Designing a minibinder against a DUF4143 domain-containing protein

The target was a DUF4143 domain-containing protein from Pseudomonadota. The site on it was mostly helical, with a few loop residues alongside, and mixed hydrophobic and charged side chains.

The target sequence: MCVETLHVVFIVRPFHRNIARALLKEPKVYFYDTGLVKGDDGIRFENACATMLQAEVQRRRDAEGLEATLSYIRDKEGREIDFVVCDADQPTQLVECKWSDAAVPRYLAATAARFPQARATLLVRHLRHREQRGAVAVEPAAQWLADLGADL

The 66-residue starting binder: MLFPATIYVREPRPGGDDPDPAELARLARRIISRFRSDDDIVARYDLYKDKSDNGWRLRILILSLN

The two are predicted to dock like this:
Amino acid sequence: MCVETLHVVFIVRPFHRNIARALLKEPKVYFYDTGLVKGDDGIRFENACATMLQAEVQRRRDAEGLEATLSYIRDKEGREIDFVVCDADQPTQLVECKWSDAAVPRYLAATAARFPQARATLLVRHLRHREQRGAVAVEPAAQWLADLGADL
Amino acid sequence: MLFPATIYVREPRPGGDDPDPAELARLARRIISRFRSDDDIVARYDLYKDKSDNGWRLRILILSLN
Repeated sequence: MCVETLHVVFIVRPFHRNIARALLKEPKVYFYDTGLVKGDDGIRFENACATMLQAEVQRRRDAEGLEATLSYIRDKEGREIDFVVCDADQPTQLVECKWSDAAVPRYLAATAARFPQARATLLVRHLRHREQRGAVAVEPAAQWLADLGADL
Repeated sequence: MLFPATIYVREPRPGGDDPDPAELARLARRIISRFRSDDDIVARYDLYKDKSDNGWRLRILILSLN
């Protein structure tokens, strides 16, 4: 019995174009109910973002028939992009979550350059003003998540 | 706090008074408006037809960012 089938947690697997290699990598585990998350503000915030992104990915699959998935990227040096939204294995969004406004991580900028078709977002919990920093949009979390998939 | 709810909306019966999707959307907007002034809470809804059974789904998500 898989814990995910009990709807307590969900799993975000590494992004790989080779499925077998993705299955060999350690997944990230998130709670559907963020009230169950133990950790600092950043850990809880990342989980809140994960829950909202997972819901939108599921909506795209259920309502639009898309092959939408939620993944993450981690390289050999341990540098990570928190979330990658894909359609049929093609990245469409790269999302990094930060509790406070900070410089765009170099790894996010570099990865955005490798996937120019994907929209790259630095999603910030406490952001005074949205801003475009090169190829990366810096967005306030509450508004960005509220508008996620709201075009009905 | 997390409030994920999925509500099945069946097609109205002939002559029935069942709420249509537009009425469900109005209700959902009223519910989430109670939280939109709070920057610590994300409140949104999704109203869509599920391809598996062609039934309407209303999903209401209210989630704390703290």

Every structure and binding effect described here was computed, and none was measured. Each candidate was built on the best design so far, the working design, and compared with it.

We began with L65F, and the variant was predicted to bind less strongly than the starting design. Binder L65, in the C-terminal loop, had nestled among target F45, R125, A141 and A142. With phenylalanine, no reliable pose emerged. The ring may have been too bulky for that space.

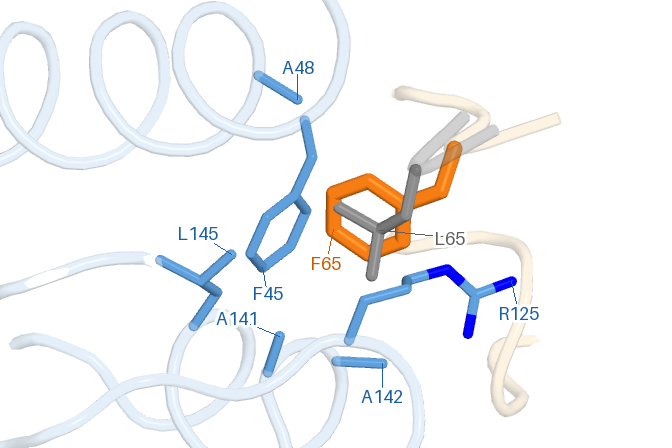
L65F near target F45, R125, A141 and A142, with the old side chain gray, the new one orange and target residues blue. The close-ups each come from a single predicted structure, whose polar contacts are dashed; some don't hold up in repeat predictions, and the text doesn't count them.

When L47F was introduced, predicted binding was weakened. Binder L47, on the second strand, had no steady contact with the target, yet the variant's placement became uncertain. The contacts offered no explanation.

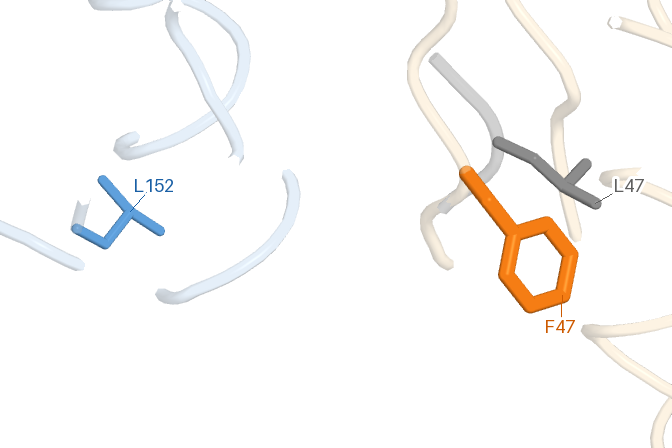
L47F, with target L152.

Upon V9F/F35Y, the complex was predicted to form more readily. Neither binder position, one on the first strand and one in a loop, steadily touched the target before or after. Elsewhere, binder D39 gained a backbone hydrogen bond to target R125. Any benefit was presumably indirect, and could not be assigned to either replacement. This became the working design.

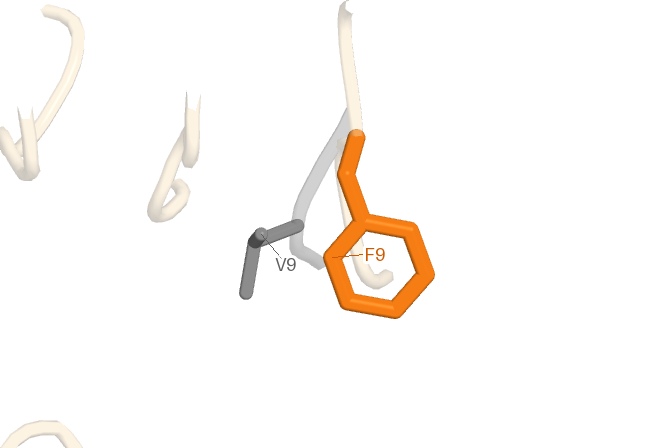
V9F, with the old binder laid onto the new pose and no target residue close enough to draw.

For modelled binding, L63N was detrimental. On the binder's third strand, leucine had rested against target T51 and M52, whereas asparagine kept only M52. A polar amide was probably a poor substitute on this largely nonpolar patch.

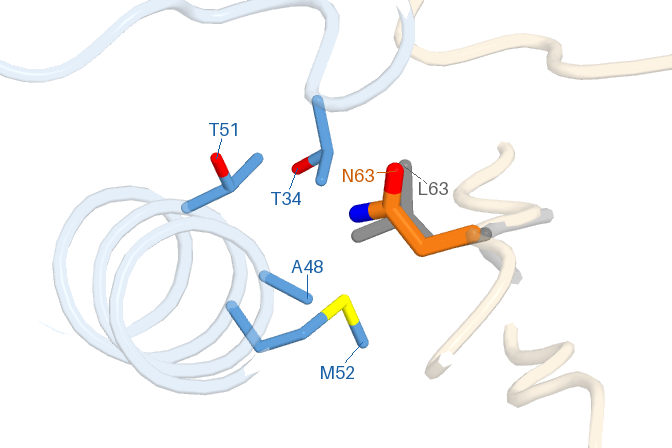
L63N, with target T34, A48, T51 and M52.

The P4T/D39F/R59P/L61S variant showed greatly reduced predicted binding and had no dependable pose. Binder P4 had only grazed target Y32, and D39 had bonded to target R125. Binder R59 had hydrogen-bonded to the backbone of target A55, while binder L61 lay against target M52 and A55. Proline tends to disrupt strands, and serine offers little hydrophobic surface, but no single culprit could be identified.

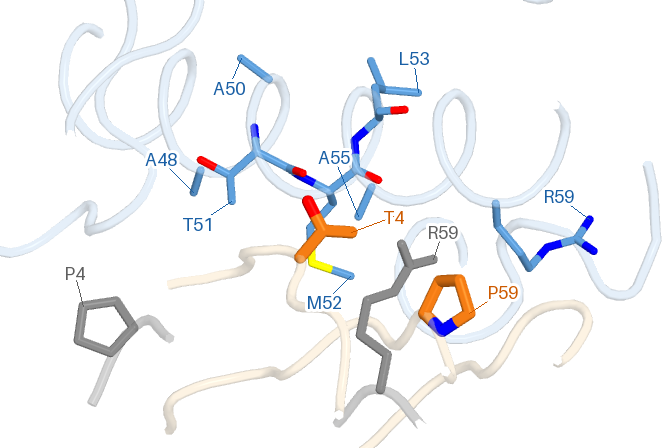
P4T and R59P, with the variant laid onto the earlier pose near target T51, M52 and A55.

The next candidate, D50E/K51E, was predicted to bind far less strongly than the working design. Binder D50 already sat close to the like-charged target D62. Binder K51, in the adjoining loop, shared a backbone hydrogen bond with that aspartate and leaned on target A63, E64 and G65. The variant could not be placed with confidence, plausibly because it brought more negative charge to an acidic patch.

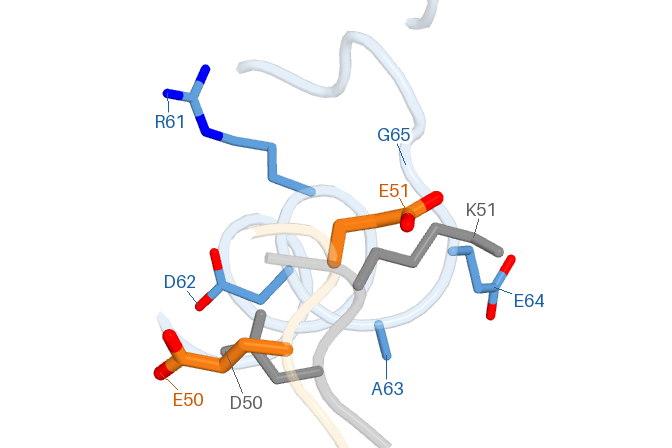
D50E and K51E, with target D62, A63, E64 and G65.

With D40F/D50E/L63K/S64D introduced, computed binding was severely weakened, and the pose was again unresolved. Phenylalanine could not keep binder D40's salt bridge to target R125, and E50 retained the negative charge that had faced target D62. The other replacements put charges where binder L63 had met target T51 and M52, and where S64 had brushed target T34 and A48. Any of these could have contributed.

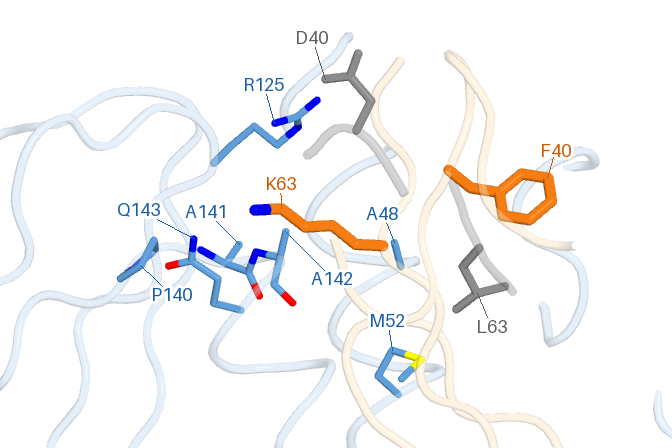
L63K and D40F, with the variant laid onto the earlier pose near target A48, M52 and R125.

Upon D50E/K51R, the modelled complex formed less readily. Binder E50 remained near target D62, so the likely repulsion persisted. Binder R51 kept the backbone bond to D62 and the contact with target A63 and E64, but lost G65. Farther away, binder R44 slipped off target A146, and binder L61 off target A55. The effects of the two replacements could not be separated.

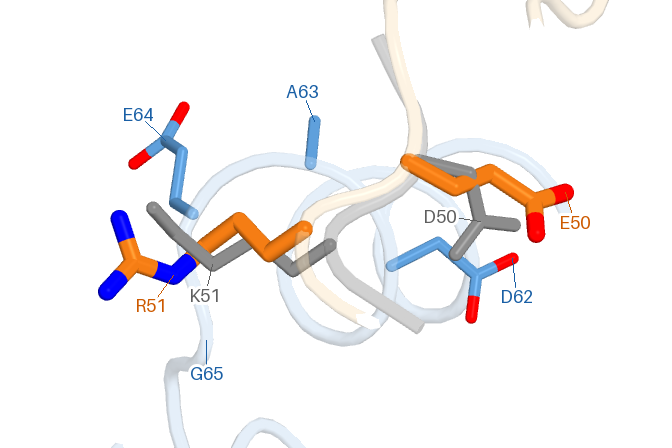
D50E and K51R, with target D62, A63, E64 and G65.

D39S/A43G was predicted to be detrimental to binding. Binder S39 merely skimmed target R125, where aspartate had made a backbone hydrogen bond, and G43 gave up alanine's faint contact with target A146. Binder R44 also lost A146, although P4 and V42 gained packing against target Y32 and A142, respectively. Glycine may have loosened the second strand.

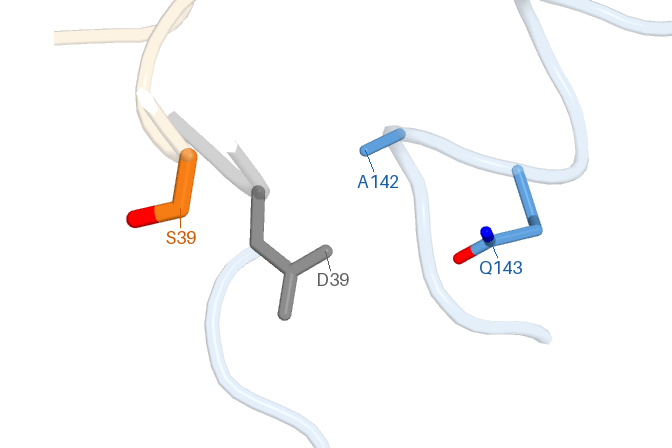
D39S, with target A142 and Q143.

The D39P/D50S variant showed improved predicted binding and became the working design. Binder S50 donated a hydrogen bond to target D62, replacing an encounter between like charges, and binder Y48 now bonded to D62 as well. Binder P39 lost the backbone bond to target R125, only lightly touching it and A142. Binder R10 gained a salt bridge to target E4, and V42 traded target M52 for A142. Relief of repulsion was an attractive explanation, though proline may also have helped by stiffening its loop.

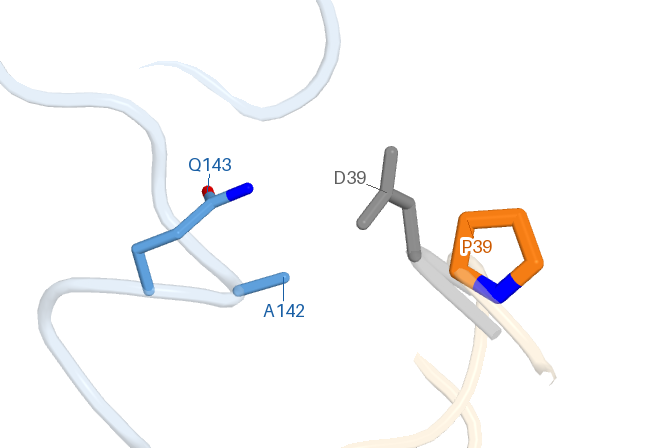
D39P, with target A142 and Q143.

We then assessed K49R, which was expected to bind about as strongly as the working design. Either side chain on the binder's second strand made only glancing contact with target D62 and A63. Binder F3 picked up target D33, while the R10 salt bridge disappeared. The replacement was not kept.

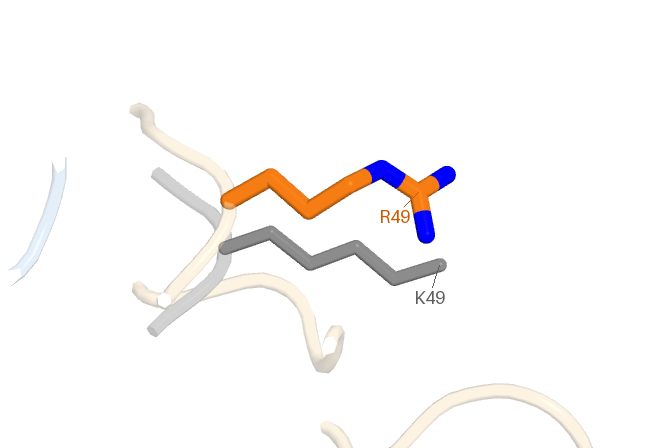
K49R, with no target residue close enough to draw.

When L2E/L65T was introduced, predicted binding was sharply weakened, and the pose shifted. Binder position 2 had no steady target contact in either form. Binder T65 still met target F45 and hydrogen-bonded to R125, but no longer reached A141 and A142. Despite new backbone bonds to target R125 and T34, the salt bridges from binder D40 and R10 were lost. Threonine was perhaps too small and polar for leucine's place, although L2E could have shared the blame.

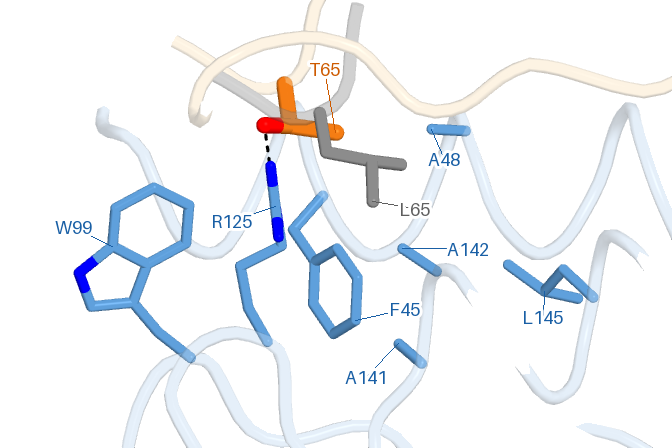
L65T, with target F45, R125, A141 and A142.

Upon R44S/L47Y, the complex was predicted to form about as readily, so the working design stood. Binder R44, on the second strand, had lain across target M52, A146 and L148 and bonded to the L148 backbone. Serine retained only A146, but binder V42 regained M52, possibly compensating. The R10 salt bridge was lost. Binder Y47 made no steady target contact, and its tolerance here argued against blaming ring size alone for the L47F result.

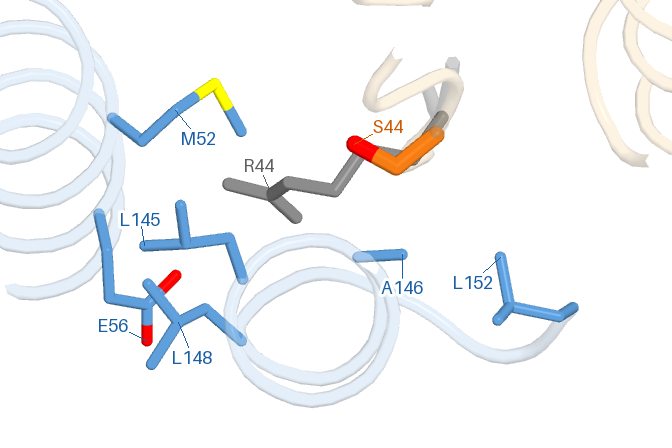
R44S, with target M52, L145, A146 and L148.

For computed binding, L2V/D40L/V42Y/L61E was highly detrimental, leaving no trustworthy pose. Binder L2 had been free of steady contacts, but D40 had paired with target R125, V42 had fitted against target A142, L145 and A146, and L61 had covered target M52 and A55. Losing a salt bridge, crowding a hydrophobic patch and placing a charge on nonpolar surface were all plausible costs.

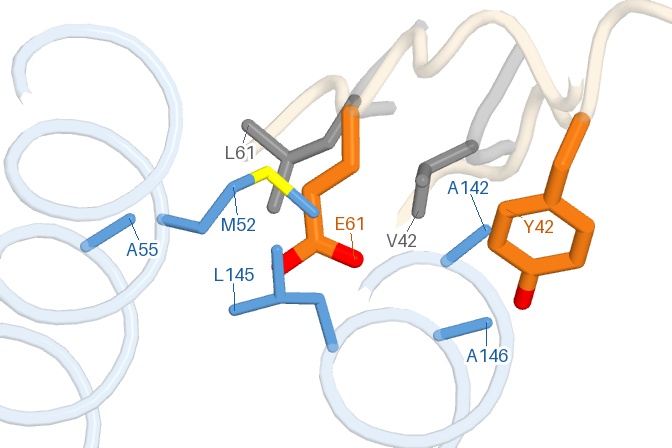
V42Y and L61E, with target M52, A55, A142, L145 and A146.

The L2Y variant showed essentially unchanged predicted binding and was set aside. Tyrosine on the binder's first strand just reached target D33 and T34, where leucine had made no steady contact, and the R10 salt bridge dropped out. So light a touch apparently added little.

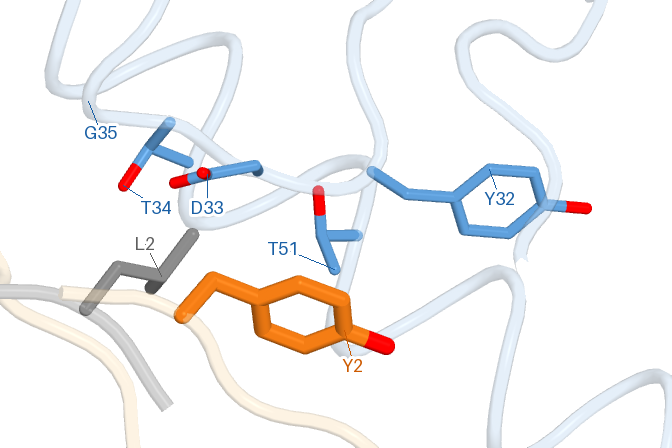
L2Y, with target Y32, D33 and T34.

The Y48W candidate was predicted to bind more strongly than the working design, and replaced it. On the binder's second strand, tryptophan preserved tyrosine's packing against target R59, D62 and A63, along with a hydrogen bond to D62. Its broader ring probably covered that helical surface more fully. Binder R59 also gained a hydrogen bond to target Q58. The R10 salt bridge vanished, suggesting that it was dispensable.

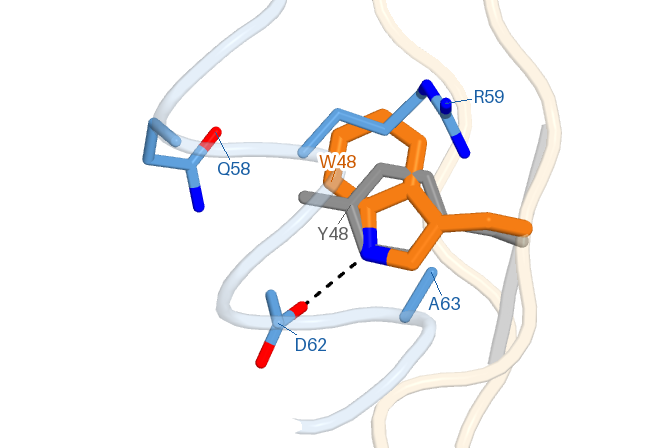
Y48W, with target Q58, R59, D62 and A63.

When P4R/I7L/K51R/L63M was introduced, modelled binding was improved, and all four replacements were kept. Binder M63 held on to target M52 and exchanged T51 for T34 and A48, a reach that suited a flexible, nonpolar side chain. Binder R51 preserved lysine's contacts with target D62 through G65. Binder R4 newly brushed target Y32, T51, Q54 and A55, L7 stayed clear like the isoleucine before it, and M1 gained a backbone bond to target D33. None could take sole credit, but K51R, earlier part of a weaker candidate, was evidently acceptable in this setting.

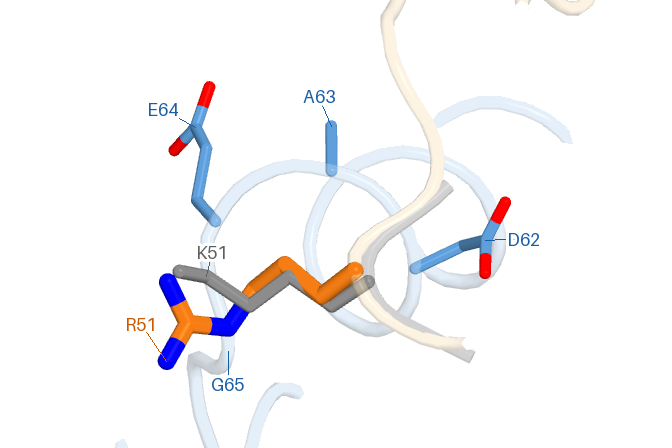
K51R, with target D62, A63, E64 and G65.

That candidate was the best overall, carrying P4R/I7L/V9F/F35Y/D39P/Y48W/D50S/K51R/L63M. It was predicted to bind far better than the starting design, with a confidently modelled interface.

The final sequence: MLFRATLYFREPRPGGDDPDPAELARLARRIISRYRSDPDIVARYDLWKSRSDNGWRLRILIMSLN

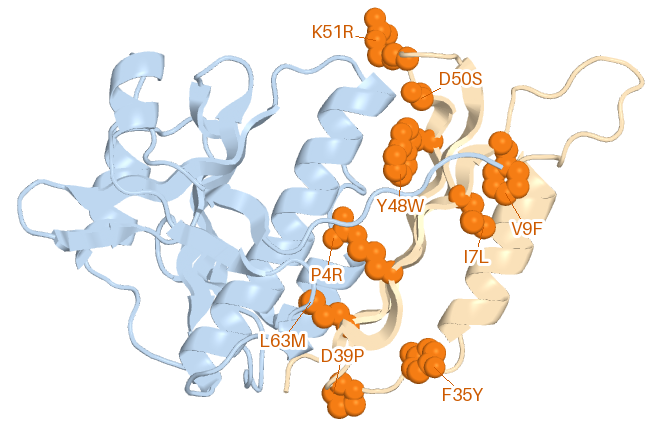
The final complex, with the target pale blue, the binder pale orange and side chains that differ from the start as orange spheres.

So what did this target want? The predictions favored nonpolar side chains along the binder's strands and tail: leucine at 65 against target F45, A141 and A142, methionine or leucine at 63 and leucine at 61 against target M52, and valine at 42 against target L145 and A146. Around target D62 and E64, they favored tryptophan at binder position 48, a small neutral hydrogen-bond donor at 50, and lysine or arginine at 51. Binder D40 paired with target R125, and binder R59 bonded to target A55 and Q58, though neither was tested alone. Binder R44 appeared more negotiable than its contacts suggested.

The predictions disfavored a ring at binder position 65 and a polar amide at 63. With less certainty, since these replacements came in groups, they also argued against acidic residues facing target D62 and E64, polar or charged residues at the hydrophobic contacts, and proline or glycine within the contacting strands.